Engineer: Our target is a bacterial protein containing a PLD phosphodiesterase domain. What is the site like?

Analyst: It spans strands, loops and helices, mixing hydrophobic and charged side chains. Every structure and binding outcome here is computed rather than measured.

Engineer: The target sequence is: MSEMFNLLTGYSQGHRWERLLLAPVALREKVIALIDRERAHAEAGHPARIVVKMNSLVEPSVIDALYRASQAGVTVELVIRGICCLKPGIPCVSSGIRVTSIVDKFLEHSRVFYFENDGNPDIYLGSADWMPRNFFRRIEVMFPIEDERLKQRVMEEILPVTLADNVKARELRSDGTYARVAPPDGGPVVRSQQVFQSLAREAARESVELVRRLAPIQRRPKARAGDPERQLNPA

The starting design, a three-helix minibinder of 76 residues, is: GDEEEFEELREEFYTAAHPFMPEARKALNSPRRRELYARFQELLLNSMLFASSPDDFREALEILERIEREFEAAGR

Computed backbone of the complex, before any changes:
Amino acid sequence: MSEMFNLLTGYSQGHRWERLLLAPVALREKVIALIDRERAHAEAGHPARIVVKMNSLVEPSVIDALYRASQAGVTVELVIRGICCLKPGIPCVSSGIRVTSIVDKFLEHSRVFYFENDGNPDIYLGSADWMPRNFFRRIEVMFPIEDERLKQRVMEEILPVTLADNVKARELRSDGTYARVAPPDGGPVVRSQQVFQSLAREAARESVELVRRLAPIQRRPKARAGDPERQLNPA
Amino acid sequence: GDEEEFEELREEFYTAAHPFMPEARKALNSPRRRELYARFQELLLNSMLFASSPDDFREALEILERIEREFEAAGR
């Protein structure tokens, strides 16, 4: 009998702990293993890179793994909206780690995890921050993106726009203070939430088309996102 | 408030999506199922990166349910 979709008990205390003990423990161990894999690539003399976007970074065992990865030469770029307990830019500890924070107009809780993996990148999307409580909640997961076109979107569009934000981004310094990231003279001004709003409008049109293809009887796209062809798009 | 409802629906969406992924990956036995799986991953990406309201996740849950239903039907 497949254990998947065992919704009978949903979040019962017994079933929750069985899934949480497997999922939360496996999730933290998987995160550390992915970080250590990048460290091993760097130790072998290969380029190694980690890019993470999430809300909070608190878990000491993950922070220690990131420090060890930096010490081995892994480039680590963290976009942490809220609490970050990691100290970047400490010589001999975290000199390969940069931390930025982007707080803008909209509540945005996207979590994207990129691991270079010696040219065969692993990309995850998830609901989990890297903090103790998130590793013990059943709803905190990381999903591998396996479709190559979607991986390219993340690598060429999502992460670059996030890392390029120079309007709302602040860089965390080793002393715990933040400094505003300013646009270069004459260079592009990037406000990532505005760029993502444009991308979201394009994605909404794609979602309406997906719904039409799935249903044998056509659903009204406007009931969800409005008419993407002639009428207003959701703002 | 809306912030709490947003987080609850986001968590509900990911909880629903999590068990589907590993079982679907094992059963990509037709072009239709592979297409639906690609659409599932696109739904994940767009929802996680661009959803900004509780209604966005309600819509995502509906689309996920339809993908799951069509995926099961395509394996017959």

The first binder variant has aspartate in place of Glu23, which has no lasting contact, and glutamate in place of Arg66, which grazes target Val211 and Leu214. Does that disrupt association?

Analyst: No, predicted association is essentially unaffected, so the starting design remains the running best. The binder shifts, and neither new residue holds on to the target.

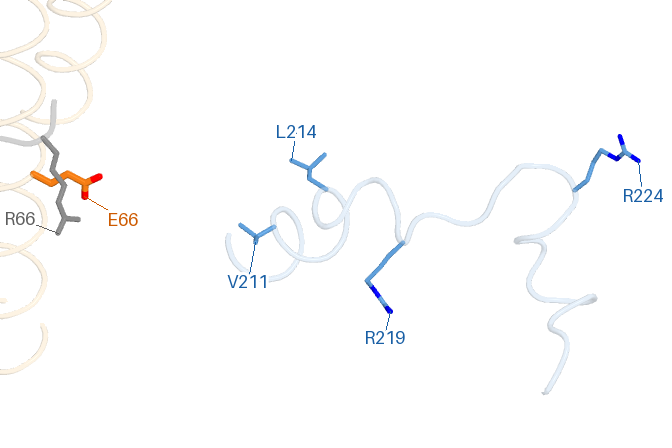
Glutamate (orange) in place of binder Arg66 (gray), with target Val211 and Leu214 (blue). Each close-up shows one of several predicted models, with close polar atoms joined by dashes; the text counts only contacts that most of the models share.

Engineer: What is your verdict on tyrosine in place of His18, which rests against target Val141 and Phe143 from helix 1?

Analyst: A predicted help, and it is carried forward. Tyrosine keeps both partners, and binder Leu49 gains target Leu125. The larger ring probably suits this hydrophobic strand surface.

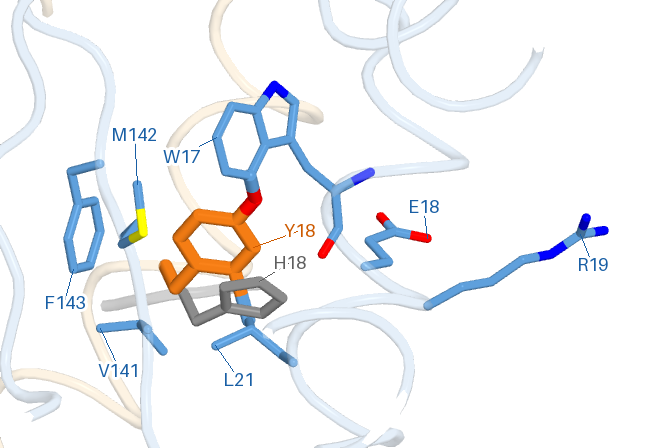
Tyrosine in place of binder His18, with target Val141 and Phe143.

Engineer: Take phenylalanine in place of that Tyr18, plus isoleucine in place of Thr15, which brushes target Ile139. Does this improve binding?

Analyst: No, the prediction is roughly neutral, and neither is kept. Ile15 reaches target Met4, while Phe18 meets target Leu8, Trp17, Leu20, Leu22 and Val141. New hydrophobic contacts need not bring a gain.

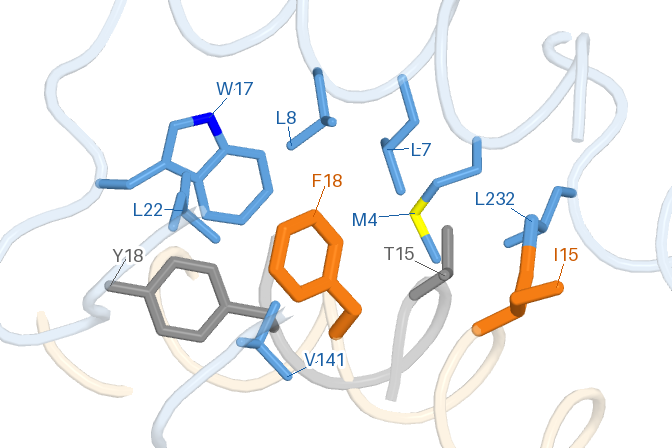
Phenylalanine and isoleucine in place of binder Tyr18 and Thr15, with target Met4, Trp17 and Val141.

Engineer: Characterise the effect of arginine in place of Glu70, on helix 3, which skims target Ala215.

Analyst: Unfavourable: predicted binding suffers, so Glu70 stays. Arginine lies against target Ile217, but the binder moves and its Tyr37 loses a hydrogen bond to target Glu146. The cost may come from that rearrangement more than from arginine itself.

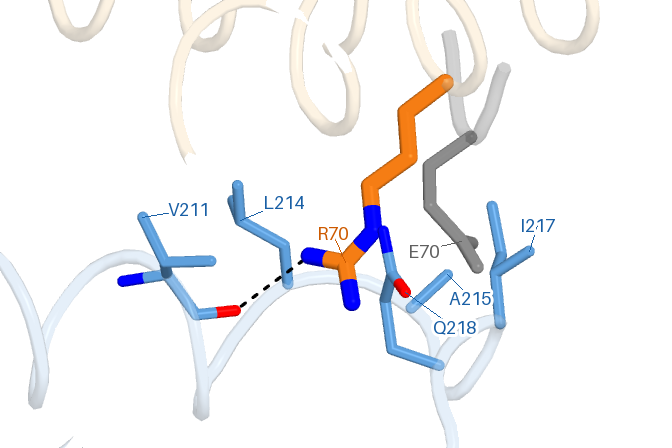
Arginine in place of binder Glu70, with target Ala215 and Ile217.

Engineer: In the running best, binder Arg66 hydrogen-bonds to the target's Ala215 backbone and touches its Ile217. With leucine in place of Arg66, is binding tighter?

Analyst: Yes, it is predicted to be tighter, and leucine is adopted. It only grazes target Val211, so its own contacts don't explain the gain. Elsewhere some contacts are lost, while binder Met21 gains target Met142, and binder Pro22 and Gln41 engage target Pro144.

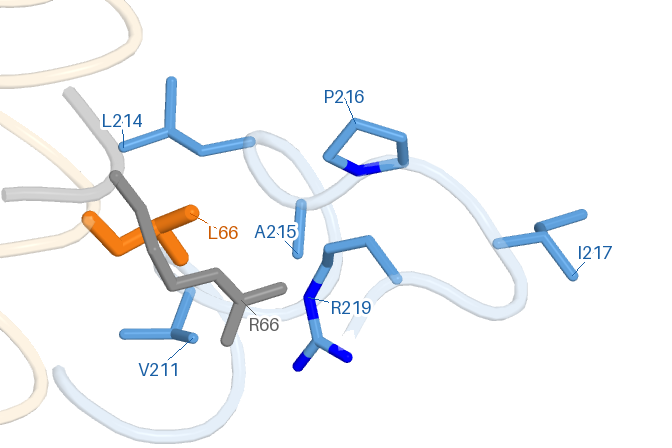
Leucine in place of binder Arg66, with target Val211, Ala215 and Ile217.

Engineer: Explain briefly how binding changes with phenylalanine in place of Leu49, which sits on helix 2 against target Ile158.

Analyst: It erodes predicted binding severely, so Leu49 stays. The ring reaches target Lys53, Ser110 and Val112 as well as Ile158, but the binder shifts and several helix 1 contacts go. The ring is probably too bulky to fit without displacing the binder.

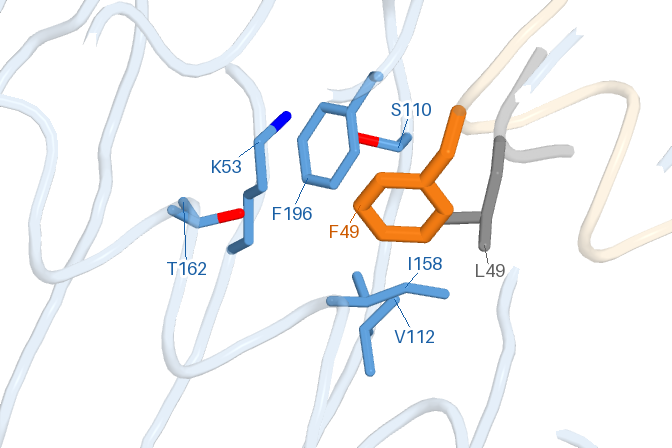
Phenylalanine in place of binder Leu49, with target Lys53, Ser110, Val112 and Ile158.

Engineer: On helix 3, Glu59 just reaches target Val208, and Glu62 has no stable partner. Does leucine in place of each disrupt association?

Analyst: No, modelled association is promoted, and both join the running best. In a shifted pose, Leu59 meets target Ser207 and Leu62 meets target Val211. Nonpolar side chains plausibly suit this helix face better than carboxylates, though neither mutation can be credited alone.

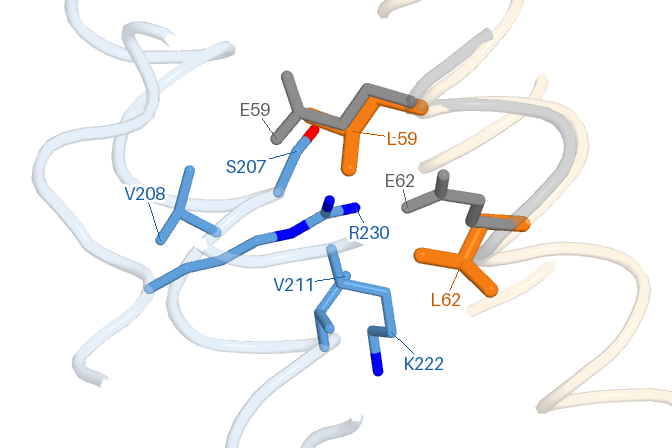
Leucines in place of binder Glu59 and Glu62, with the old binder overlaid on the new pose and target Ser207, Val208 and Val211 shown.

Engineer: Now tryptophan in place of Phe6, asparagine in place of Arg10 and valine in place of Ile63. Phe6 touches target His109, Arg10 lies near the similarly charged target Arg111, and Ile63 covers target Ser207, Leu210 and Val211. Help, hindrance or neither?

Analyst: A large predicted hindrance, and none is kept. Trp6 moves to target Phe106, Asn10 scarcely reaches target His109, and Val63 retains only target Leu210 as the binder shifts. Lost packing may outweigh any relief of charge repulsion, but the blame can't be divided.

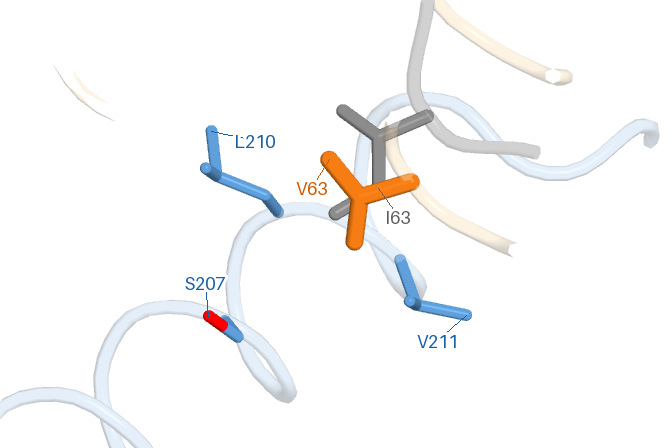
Valine in place of binder Ile63, with target Ser207, Leu210 and Val211.

Engineer: Consider glutamate in place of both Thr15 and Pro19, which lack steady contacts, and tyrosine in place of Leu45, which lies against target Leu125 and Leu150. Does binding improve?

Analyst: Yes, in the prediction, and all three are carried forward. Tyr45 lies along target Leu150, Arg153 and Val154, whereas Glu15 brushes target Ile139 and Glu19 stays free. A broad ring could suit that target helix, though this variant doesn't isolate it.

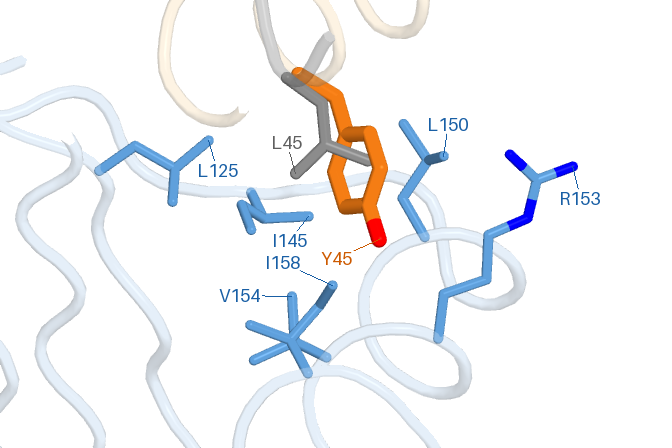
Tyrosine in place of binder Leu45, with target Leu150, Arg153 and Val154.

Engineer: Characterise valine in place of Met48 together with arginine in place of Glu70. Met48 covers target Leu125, Gly126 and Phe143, and Glu70 now skims target Leu214.

Analyst: Neutral: computed binding is about the same, and neither is adopted. Val48 keeps target Leu125 and Gly126 but loses Phe143, while Arg70 hydrogen-bonds to the backbone of target Leu214. Arginine's earlier penalty may depend on the surrounding design.

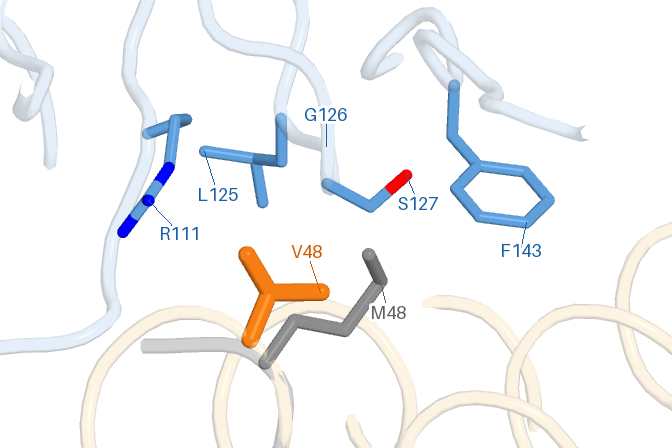
Valine in place of binder Met48, with target Leu125, Gly126 and Phe143.

Engineer: Binder Gln41 hydrogen-bonds to the backbone of target Glu146. With asparagine in its place, does the variant bind more tightly than the running best?

Analyst: No, about as tightly by prediction, so Gln41 stays. The shorter amide loses that bond and only grazes target Leu150, suggesting that the bond contributes little.

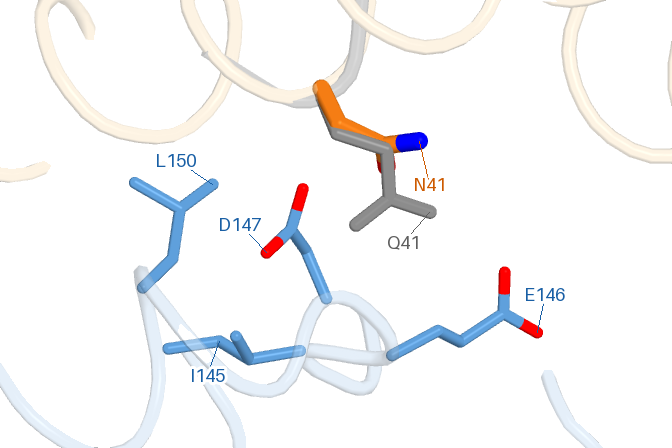
Asparagine in place of binder Gln41, with target Glu146 and Leu150.

Engineer: What comes of leucine in place of Glu42, which lightly touches target Leu150?

Analyst: It leaves predicted binding much as it is, and isn't kept. Leucine rests against target Glu206, a charged partner that probably offers little hydrophobic reward.

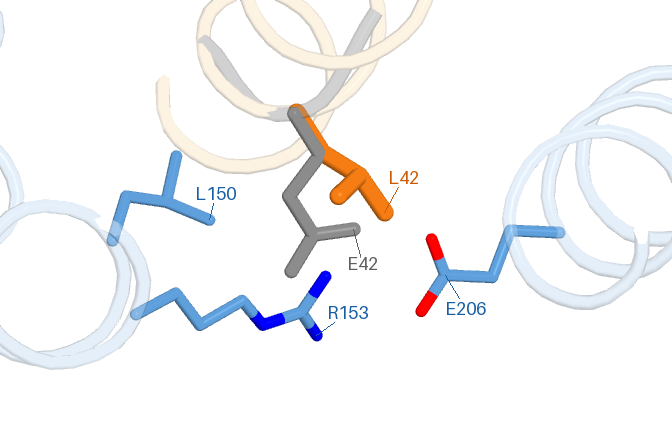
Leucine in place of binder Glu42, with target Leu150 and Glu206.

Engineer: Does valine in place of Met48 alone disrupt association, given methionine's contacts with target Leu125, Gly126 and Phe143?

Analyst: No, modelled association is largely unaffected, and Met48 remains. The pose adjusts, with valine touching only target Leu125, which binder Tyr45 now also reaches. That repacking may compensate for the smaller side chain.

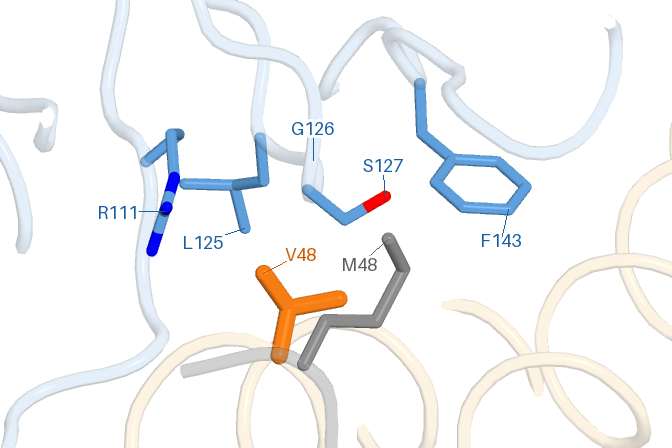
Valine in place of binder Met48, with target Leu125, Gly126 and Phe143.

Engineer: Your verdict on valine in place of both Leu44 and Met48, with arginine in place of Glu70? Leu44 leans on target Phe143, and the other two start as before.

Analyst: Neither help nor hindrance is predicted, so the running best stands. Val44 still meets target Phe143, Val48 touches target Ser110, Leu125 and Gly126, and Arg70 hydrogen-bonds to the target backbone at Leu214 and Ala215. Smaller hydrophobic residues seem adequate over these strands.

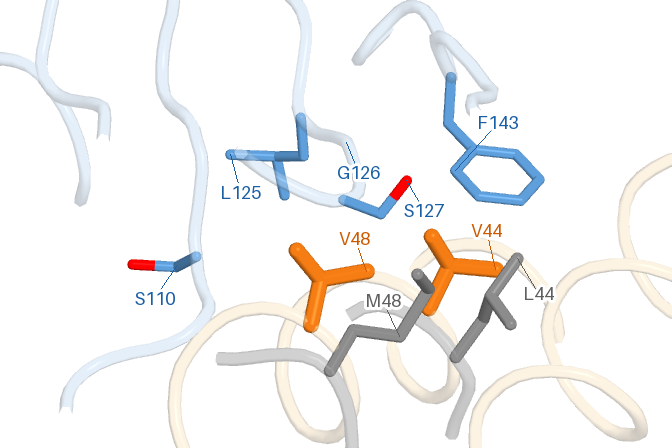
Valines in place of binder Leu44 and Met48, with target Ser110, Leu125 and Phe143.

Engineer: Take tyrosine in place of Phe50, which nestles among target Ile158, Leu199, Ala200 and Ala203, and methionine in place of Arg69, which has no regular contact. Does that improve binding?

Analyst: No, predicted binding is worse, and both are dropped. Tyr50 loses target Ile158, while Met69 reaches target Gln218. A hydroxyl may be unwelcome in that nonpolar patch, although the two effects aren't separated.

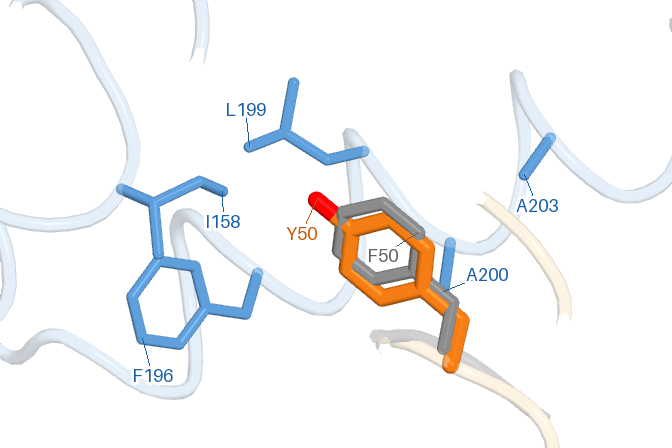
Tyrosine in place of binder Phe50, with target Ile158, Leu199, Ala200 and Ala203.

Engineer: Characterise methionine in place of Tyr45, whose ring lies along target Leu150, Arg153 and Val154.

Analyst: Unfavourable: computed binding suffers, so Tyr45 stays. Methionine keeps those partners and adds target Leu125, while binder Met21 loses target Glu146. The contacts alone explain little, but a rigid ring may fit better than a flexible chain.

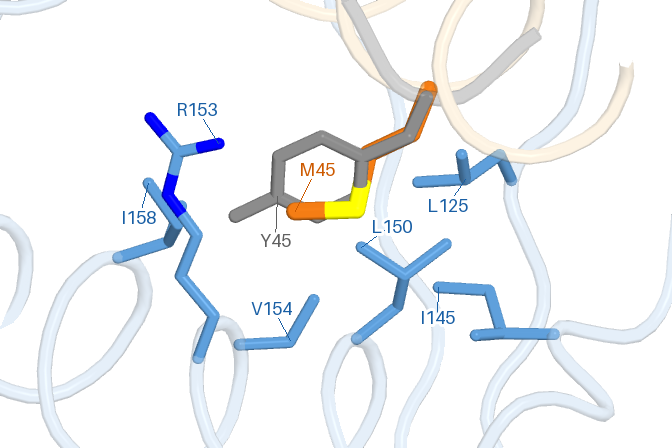
Methionine in place of binder Tyr45, with target Leu125, Leu150, Arg153 and Val154.

Engineer: Now arginine in place of Met48, over target Leu125, Gly126 and Phe143, and valine in place of Phe50, in the patch around target Leu199. Does this variant bind more tightly?

Analyst: No, it is predicted to bind far less tightly, and is discarded. No reliable placement emerges, so there are no contacts to read. Putting a charge on a hydrophobic surface, removing a large ring, or both could be responsible.

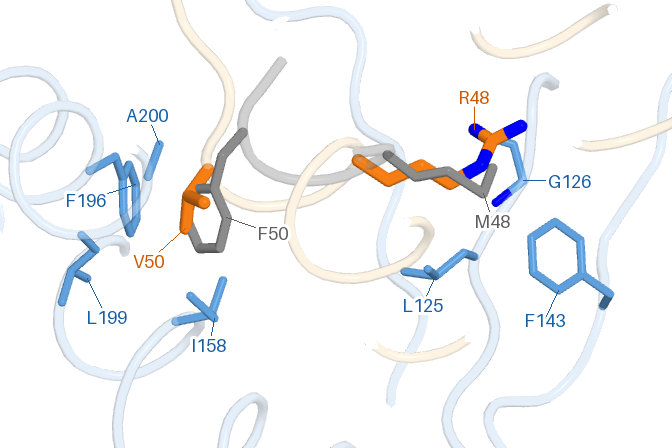
Arginine and valine in place of binder Met48 and Phe50, with target Leu125, Phe143, Ile158 and Leu199.

Engineer: Which design is best overall?

Analyst: The one carrying Glu15, Tyr18, Glu19, Tyr45, Leu59, Leu62 and Leu66. It is predicted to bind far better than the start, with a confidently modelled interface.

Its sequence is: GDEEEFEELREEFYEAAYEFMPEARKALNSPRRRELYARFQELLYNSMLFASSPDDFRLALLILELIEREFEAAGR

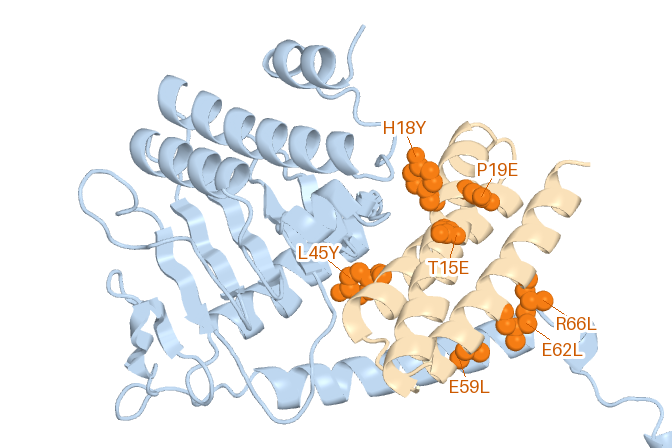
The final complex, with the target pale blue, the binder pale orange and the mutated side chains as orange spheres.

Engineer: What does this target want from a binder?

Analyst: The predictions favour a broad hydrophobic face with well-placed aromatic rings. Binder Tyr18 ends up against target Leu20, Leu21, Leu22 and Phe143, hydrogen-bonding to the Leu20 backbone, though phenylalanine is tolerated there alongside another mutation. On binder helix 2, Tyr45 covers the target helix around Arg153, Leu49 touches target Leu125 and Ile158, and Phe50 occupies the patch around target Leu199. Binder positions 44 and 48 accept nonpolar side chains as small as valine.

On binder helix 3, they favour leucines over charged residues at 66 and at the 59 and 62 pair, with Ile63 retained, facing the target stretch from Ser207 to Ala215. Leu62 has no steady contact in the final model. Binder Arg25 and Tyr37 supply a salt bridge and a hydrogen bond to target Glu146, though neither is varied.

The predictions argue against phenylalanine at binder position 49 and methionine at 45, and arginine at 70 shows no benefit. Charge at 48, a smaller or more polar residue at 50, and the changes at 6, 10 and 63 are also suspect, but that evidence comes only from combined mutations.